The target is a bacterial sporulation protein.

Target sequence: MNNCFTQTVSEICGLEATTLITGYKYSVYNGHAVVVEGHKGIAVYNDCNVCFSLKKGKLAVKGSSLSVRCLEKDFAVIVGNIASVAVDNG

Starting nanobody, numbered sequentially along the chain: QVQLQESGGGLVQAGGSLRLSCAVSGSTFRIFEVGWYRQAPGKQREFVASIKSSGSTNYRDSVKGRFTISRDNAKNTVYLQMNSLKPEDTAVYYCNALVRDLDEGDILRMYWGQGTQVTVSS

This is the structural model for those sequences.
Amino acid sequence: MNNCFTQTVSEICGLEATTLITGYKYSVYNGHAVVVEGHKGIAVYNDCNVCFSLKKGKLAVKGSSLSVRCLEKDFAVIVGNIASVAVDNG
Amino acid sequence: QVQLQESGGGLVQAGGSLRLSCAVSGSTFRIFEVGWYRQAPGKQREFVASIKSSGSTNYRDSVKGRFTISRDNAKNTVYLQMNSLKPEDTAVYYCNALVRDLDEGDILRMYWGQGTQVTVSS
């Protein structure tokens, strides 16, 4: 099914819909939670920095009072005061 | 391999107290955070309390002032003191630990215990 979101992402990024499913994504909720999908594990963990390894590069969640509430093979939930989420593609 | 074992659950009357224990054992490891979660029948698992290696604690609002999380580093054991228990606290309580297993590389893993039943009767 093609919707506005999928069509727009495909046009801008040159990606097929199946590629979007196999990559990573993150969602930030109200500055208090980050859901990370498609991660390869946590490389750095402390009160102000949670850094995930990706297939290529890293994803850093920065803030204060950060805590991992869920950590699965390729899914995680971080809570706390979220200041930024940054991707370093290597 | 890291293993977690909960103990201390049971049946208690409303207003009573219980102390849960979560013992962490295994090969060489470093603990970053230990948490307690609970799941009542037909409900999603919910966060209760956690303690980081720094000593920082966090609590679910509904248990603040009634529950206290603490640790004994010499025994690698974390405790949840539950006071003023209510029937709505009835659930299976699980501990988890965010751990670096020094024999498994340089990544953090989250390990879970099997759970211990807490039943609060009115």

All structures and binding effects described here are computed predictions, not laboratory measurements.

## Candidate 1: E33N

Following E33N, the complex shows greatly impaired predicted binding compared with the starting design, our first reference. Glu33 in the binder's CDR1 hydrogen-bonds to target Tyr45 and Ser67, whereas the variant cannot be placed reliably. Shorter, uncharged asparagine may be unable to engage both hydroxyls.

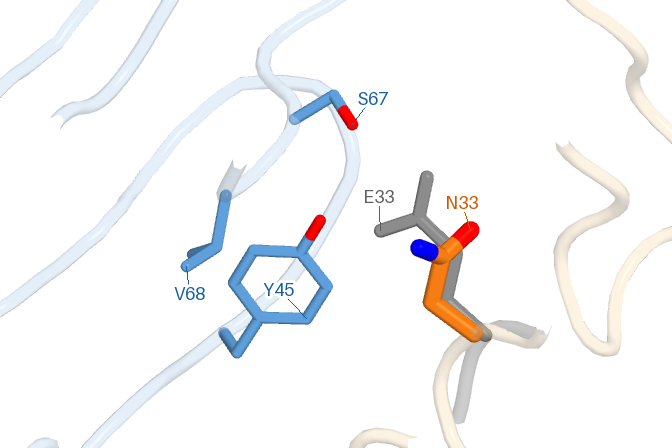
E33N overlaid on the reference pose near target Tyr45, Ser67 and Val68, with the old side chain gray, the new one orange and target residues blue. Throughout, dashed lines are the polar contacts of just the one model drawn; the text counts only contacts that most of the models share.

## Candidate 2: M110N

If M110N is introduced, the predicted verdict is severe impairment. Met110 in CDR3 rests against target Val68, Cys70 and Leu71, and with asparagine no dependable pose emerges. A short polar amide is probably a poor match for this hydrophobic patch.

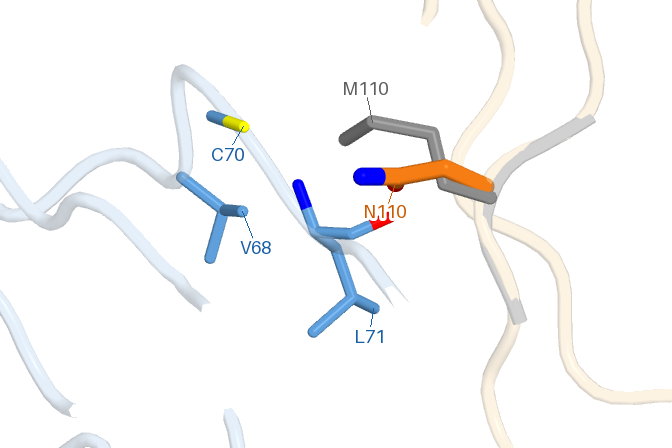
M110N overlaid on the reference pose beside target Val68, Cys70 and Leu71.

## Candidate 3: E33W and L108V

The E33W/L108V variant sharply reduces predicted affinity and leaves the binding mode uncertain. Bulky tryptophan replaces the glutamate that bonds to target Tyr45 and Ser67. Valine shortens CDR3 Leu108, which lies against target Ile42 and Tyr45 and forms a backbone-to-backbone hydrogen bond with Ile42. Either substitution could be responsible.

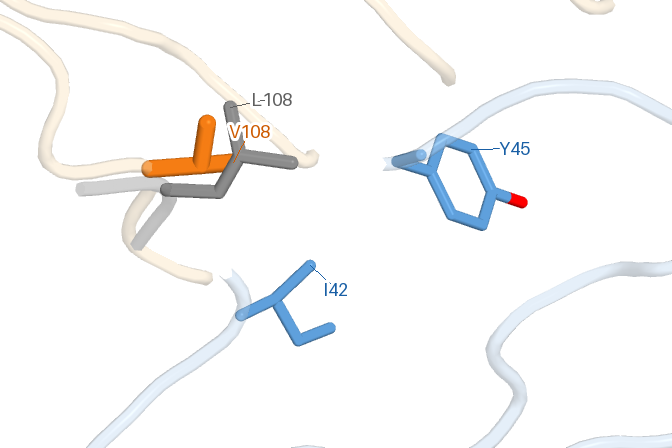
L108V overlaid on the reference pose near target Ile42 and Tyr45.

## Candidate 4: K52T

What K52T does is reduce predicted binding drastically. Lys52 in CDR2 forms a salt bridge with target Asp47, hydrogen-bonds to the Leu66 backbone and leans on Ser67. The variant has no trustworthy pose, plausibly because threonine lacks lysine's reach and charge.

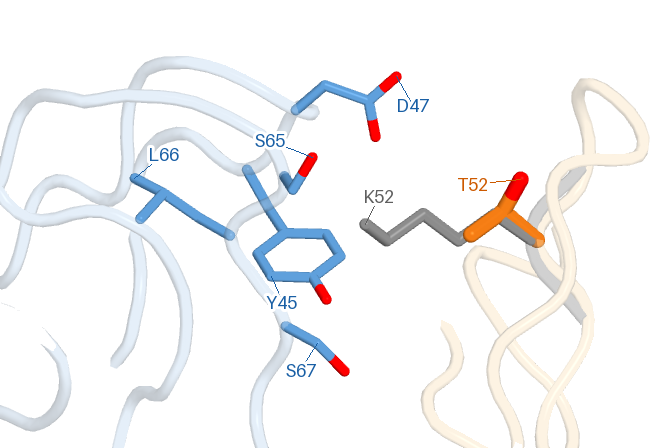
K52T overlaid on the reference pose near target Asp47, Leu66 and Ser67.

## Candidate 5: K52S

Following K52S, modelled binding is again far weaker, with no reliable placement. Serine, like threonine, offers a hydroxyl close to the backbone, probably too far from target Asp47 and Leu66 to replace the lysine's amino group.

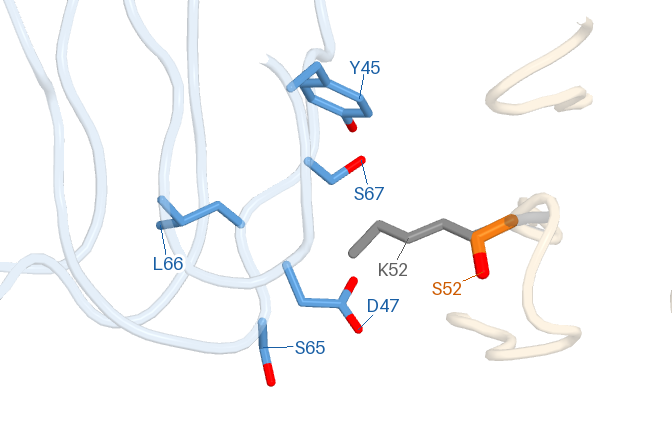
K52S overlaid on the reference pose near target Asp47, Leu66 and Ser67.

## Candidate 6: I107H

If I107H is introduced, the predicted verdict is improvement. Ile107 in CDR3 only grazes target Ile42. Histidine lies against target Gly41, Ile42, Ala43 and Ser53, and hydrogen-bonds to Ser53 and the Lys40 backbone, so fuller coverage of this surface may explain the gain.

Elsewhere, binder Arg100 gains a hydrogen bond to the target's Ala43 backbone and binder Glu33 settles against target Tyr45, while binder Met110 leaves target Cys70. This candidate becomes the reference.

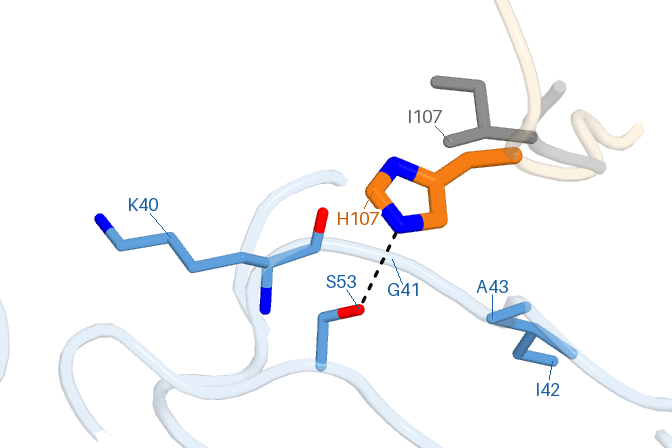
I107H beside target Lys40, Gly41, Ile42, Ala43 and Ser53.

## Candidate 7: D106P and L108I

The D106P/L108I variant enhances predicted affinity. In CDR3, Asp106 only brushes target Ile42 and Ala43, and proline only brushes Ile42. Ile108 keeps leucine's backbone bond and packing with Ile42, but loses touch with target Tyr45, as does binder Phe32.

These contacts do not explain the gain. Proline and branched isoleucine might stiffen the loop, though neither is tested alone. Both are carried into the new reference.

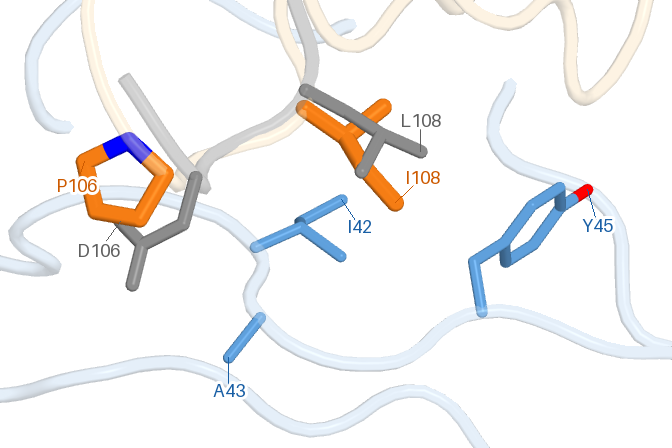
D106P and L108I near target Ile42, Ala43 and Tyr45.

## Candidate 8: S54G and L98N

What S54G and L98N do together is cut predicted binding steeply. In CDR2, glycine gives up Ser54's faint contact with target Asp47. In CDR3, Leu98 sits against target Tyr45 and Val68, while asparagine stays against Tyr45 and hydrogen-bonds to it and to the Val68 backbone.

Even with added packing elsewhere, the new bonds may not repay the cost of burying a polar group. Glycine's flexibility could also contribute.

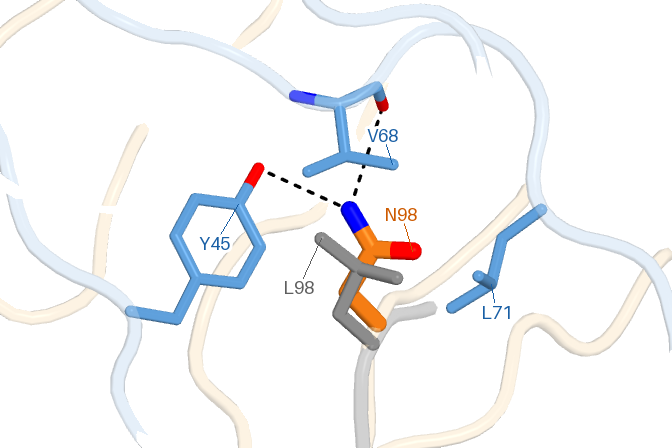
L98N near target Tyr45, Val68 and Leu71.

## Candidate 9: S50L

Following S50L, the complex shows impaired predicted binding. Ser50 in CDR2 hardly reaches target Ser67, while leucine presses against it. Binder Phe32 regains target Tyr45, but binder Glu33 loses its hydrogen bond to Ser67, suggesting that leucine crowds a useful polar interaction.

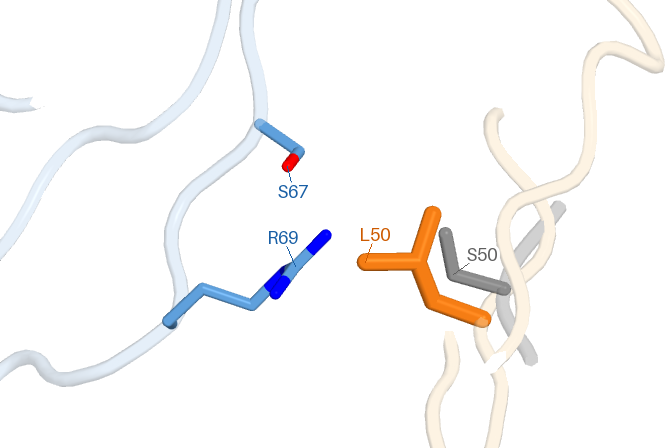
S50L near target Ser67 and Arg69.

## Candidate 10: K52R and S56I

If K52R and S56I are introduced, the predicted verdict is strong impairment. Arginine preserves the salt bridge to target Asp47 and the bond to the Leu66 backbone, but lacks the packing on target Tyr45 that Lys52 has in this reference. Isoleucine removes the hydrogen bond from CDR2 Ser56 to Asp47 and finds no lasting contact. Whichever loss matters more, keeping the charge is not enough here.

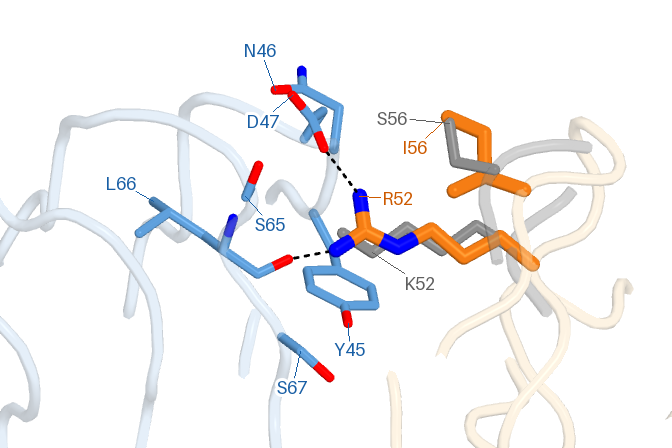
K52R and S56I near target Tyr45, Asp47 and Leu66.

## Candidate 11: H107L

The H107L variant is roughly neutral for predicted affinity. Leucine still covers target Gly41 and Ala43, but loses histidine's hydrogen bonds and its packing on Ile42 and Ser53. This suggests that covering the surface matters more than those bonds. The reference keeps histidine.

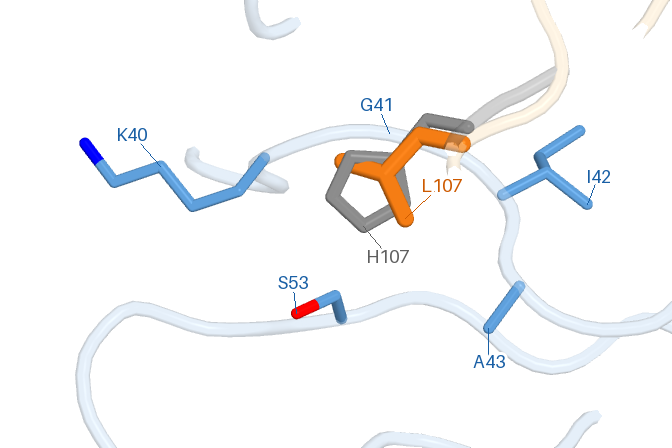
H107L beside target Gly41, Ile42, Ala43 and Ser53.

## Candidate 12: N58F

What N58F does is boost predicted binding. Asn58 in CDR2 makes only glancing contact with target Arg69, whereas phenylalanine lies across target Ser65 and Ser67, probably burying more surface with its broad ring.

Binder Glu33 adds packing on target Ser67 and a bond to the Val68 backbone, and binder Phe32 returns to target Tyr45, although binder Ser56 loses its bond to target Asp47. This candidate becomes the reference.

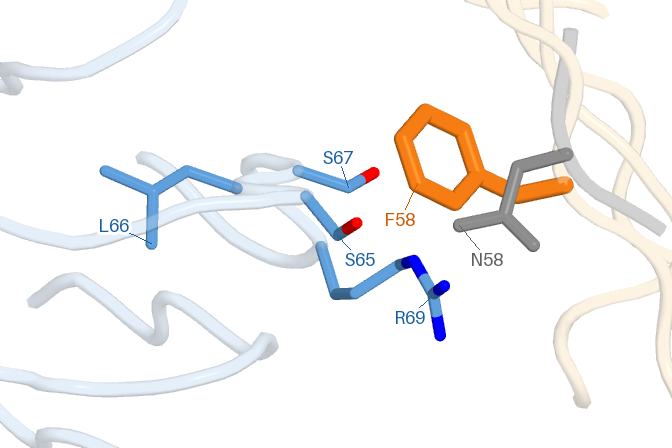
N58F near target Ser65, Ser67 and Arg69.

## Candidate 13: K52F

Following K52F, predicted binding falls heavily and the pose becomes uncertain. In this reference, Lys52 lies along target Tyr45 and bonds to the Leu66 backbone, without the earlier salt bridge. Phenylalanine is rigid and cannot donate that hydrogen bond, which may explain the drop.

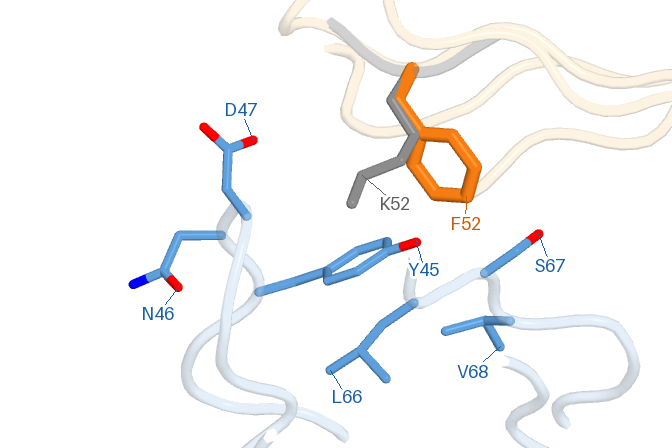
K52F overlaid on the reference pose near target Tyr45, Asp47 and Leu66.

## Candidate 14: F32S

If F32S is introduced, the predicted verdict is major impairment. Both Phe32 in CDR1 and its serine replacement contact target Tyr45, so the contacts alone give no explanation. The larger ring may bury more surface or support the loop's shape.

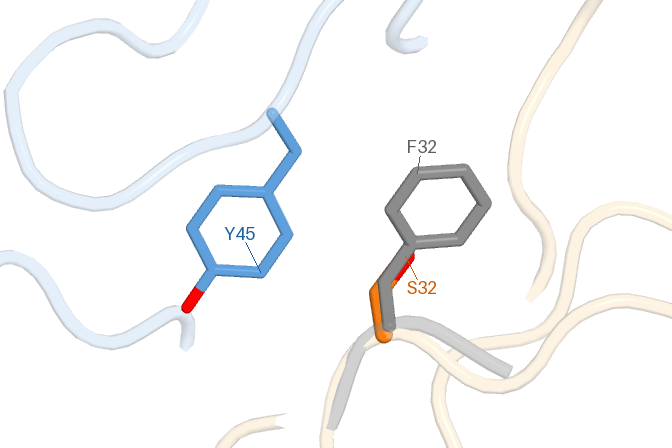
F32S beside target Tyr45.

## Candidate 15: H107F and I108A

The H107F/I108A variant greatly reduces predicted affinity. Phenylalanine covers the same target residues as histidine but loses the hydrogen bond to Ser53. Alanine keeps the backbone bond to target Ile42 but loses the packing against it. Smaller shifts occur elsewhere, including binder Leu98 leaving target Leu71.

Since leucine is tolerated at binder position 107 without the Ser53 bond, I108A is the likelier cause, though it is not isolated.

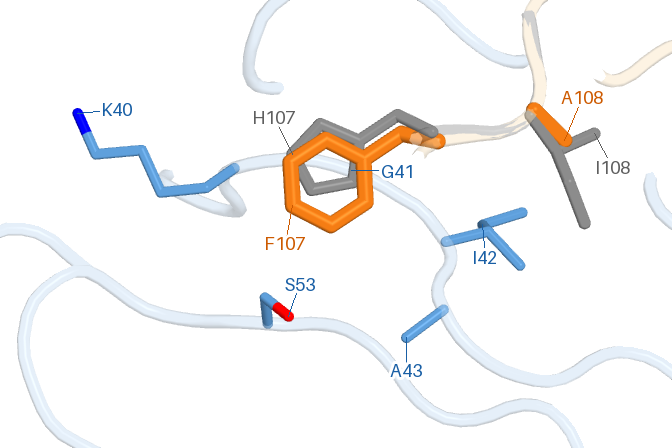
H107F and I108A near target Gly41, Ile42, Ala43 and Ser53, with the old binder overlaid on the new pose.

## Candidate 16: K52S and L98V

What K52S and L98V do is weaken predicted binding severely, leaving no credible pose. Serine removes the lysine that engages target Tyr45 and Leu66, while valine shortens the leucine that touches target Tyr45, Val68 and Leu71. K52S alone has a similar effect on the starting design, so valine's contribution is unknown.

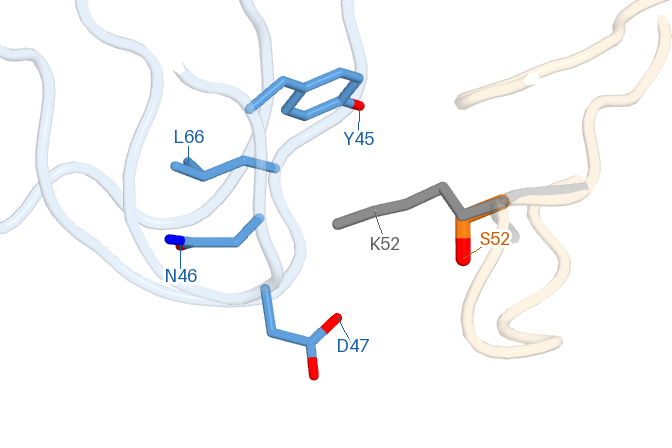
K52S overlaid on the reference pose near target Tyr45, Asp47 and Leu66.

## The resulting design

Candidate 12 is the best overall, carrying N58F, D106P, I107H and L108I. It has a confidently modelled interface and far better predicted binding than the starting design.

Final sequence: QVQLQESGGGLVQAGGSLRLSCAVSGSTFRIFEVGWYRQAPGKQREFVASIKSSGSTFYRDSVKGRFTISRDNAKNTVYLQMNSLKPEDTAVYYCNALVRDLDEGPHIRMYWGQGTQVTVSS

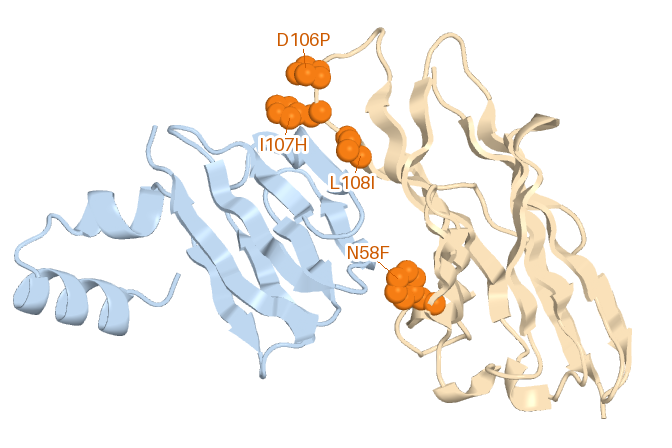
The final complex, with the target pale blue, the binder pale orange and the substituted side chains as orange spheres.

## What this target wants

Around target Tyr45, Ser67 and Leu66, the predictions favor the binder's long, charged Glu33 and Lys52, with aromatic Phe32 alongside and a small residue at position 50. For the target's hydrophobic stretch from Val68 to Leu71, they favor binder Met110 and, less certainly, Leu98. Framework Tyr37 and Phe47 engage target Arg69 but remain untested.

At the edges, the predictions favor binder Phe58 over target Ser65 and Ser67, and histidine or leucine at binder position 107 over target Gly41 and Ala43. The binder's Pro106 and Ile108 are favored as a pair, with Ile108 meeting target Ile42 through both backbone and side chain.

The predictions argue against shortening Glu33, Lys52 or Phe32, putting an aromatic ring at position 52, crowding position 50, or placing small polar side chains on the hydrophobic stretch.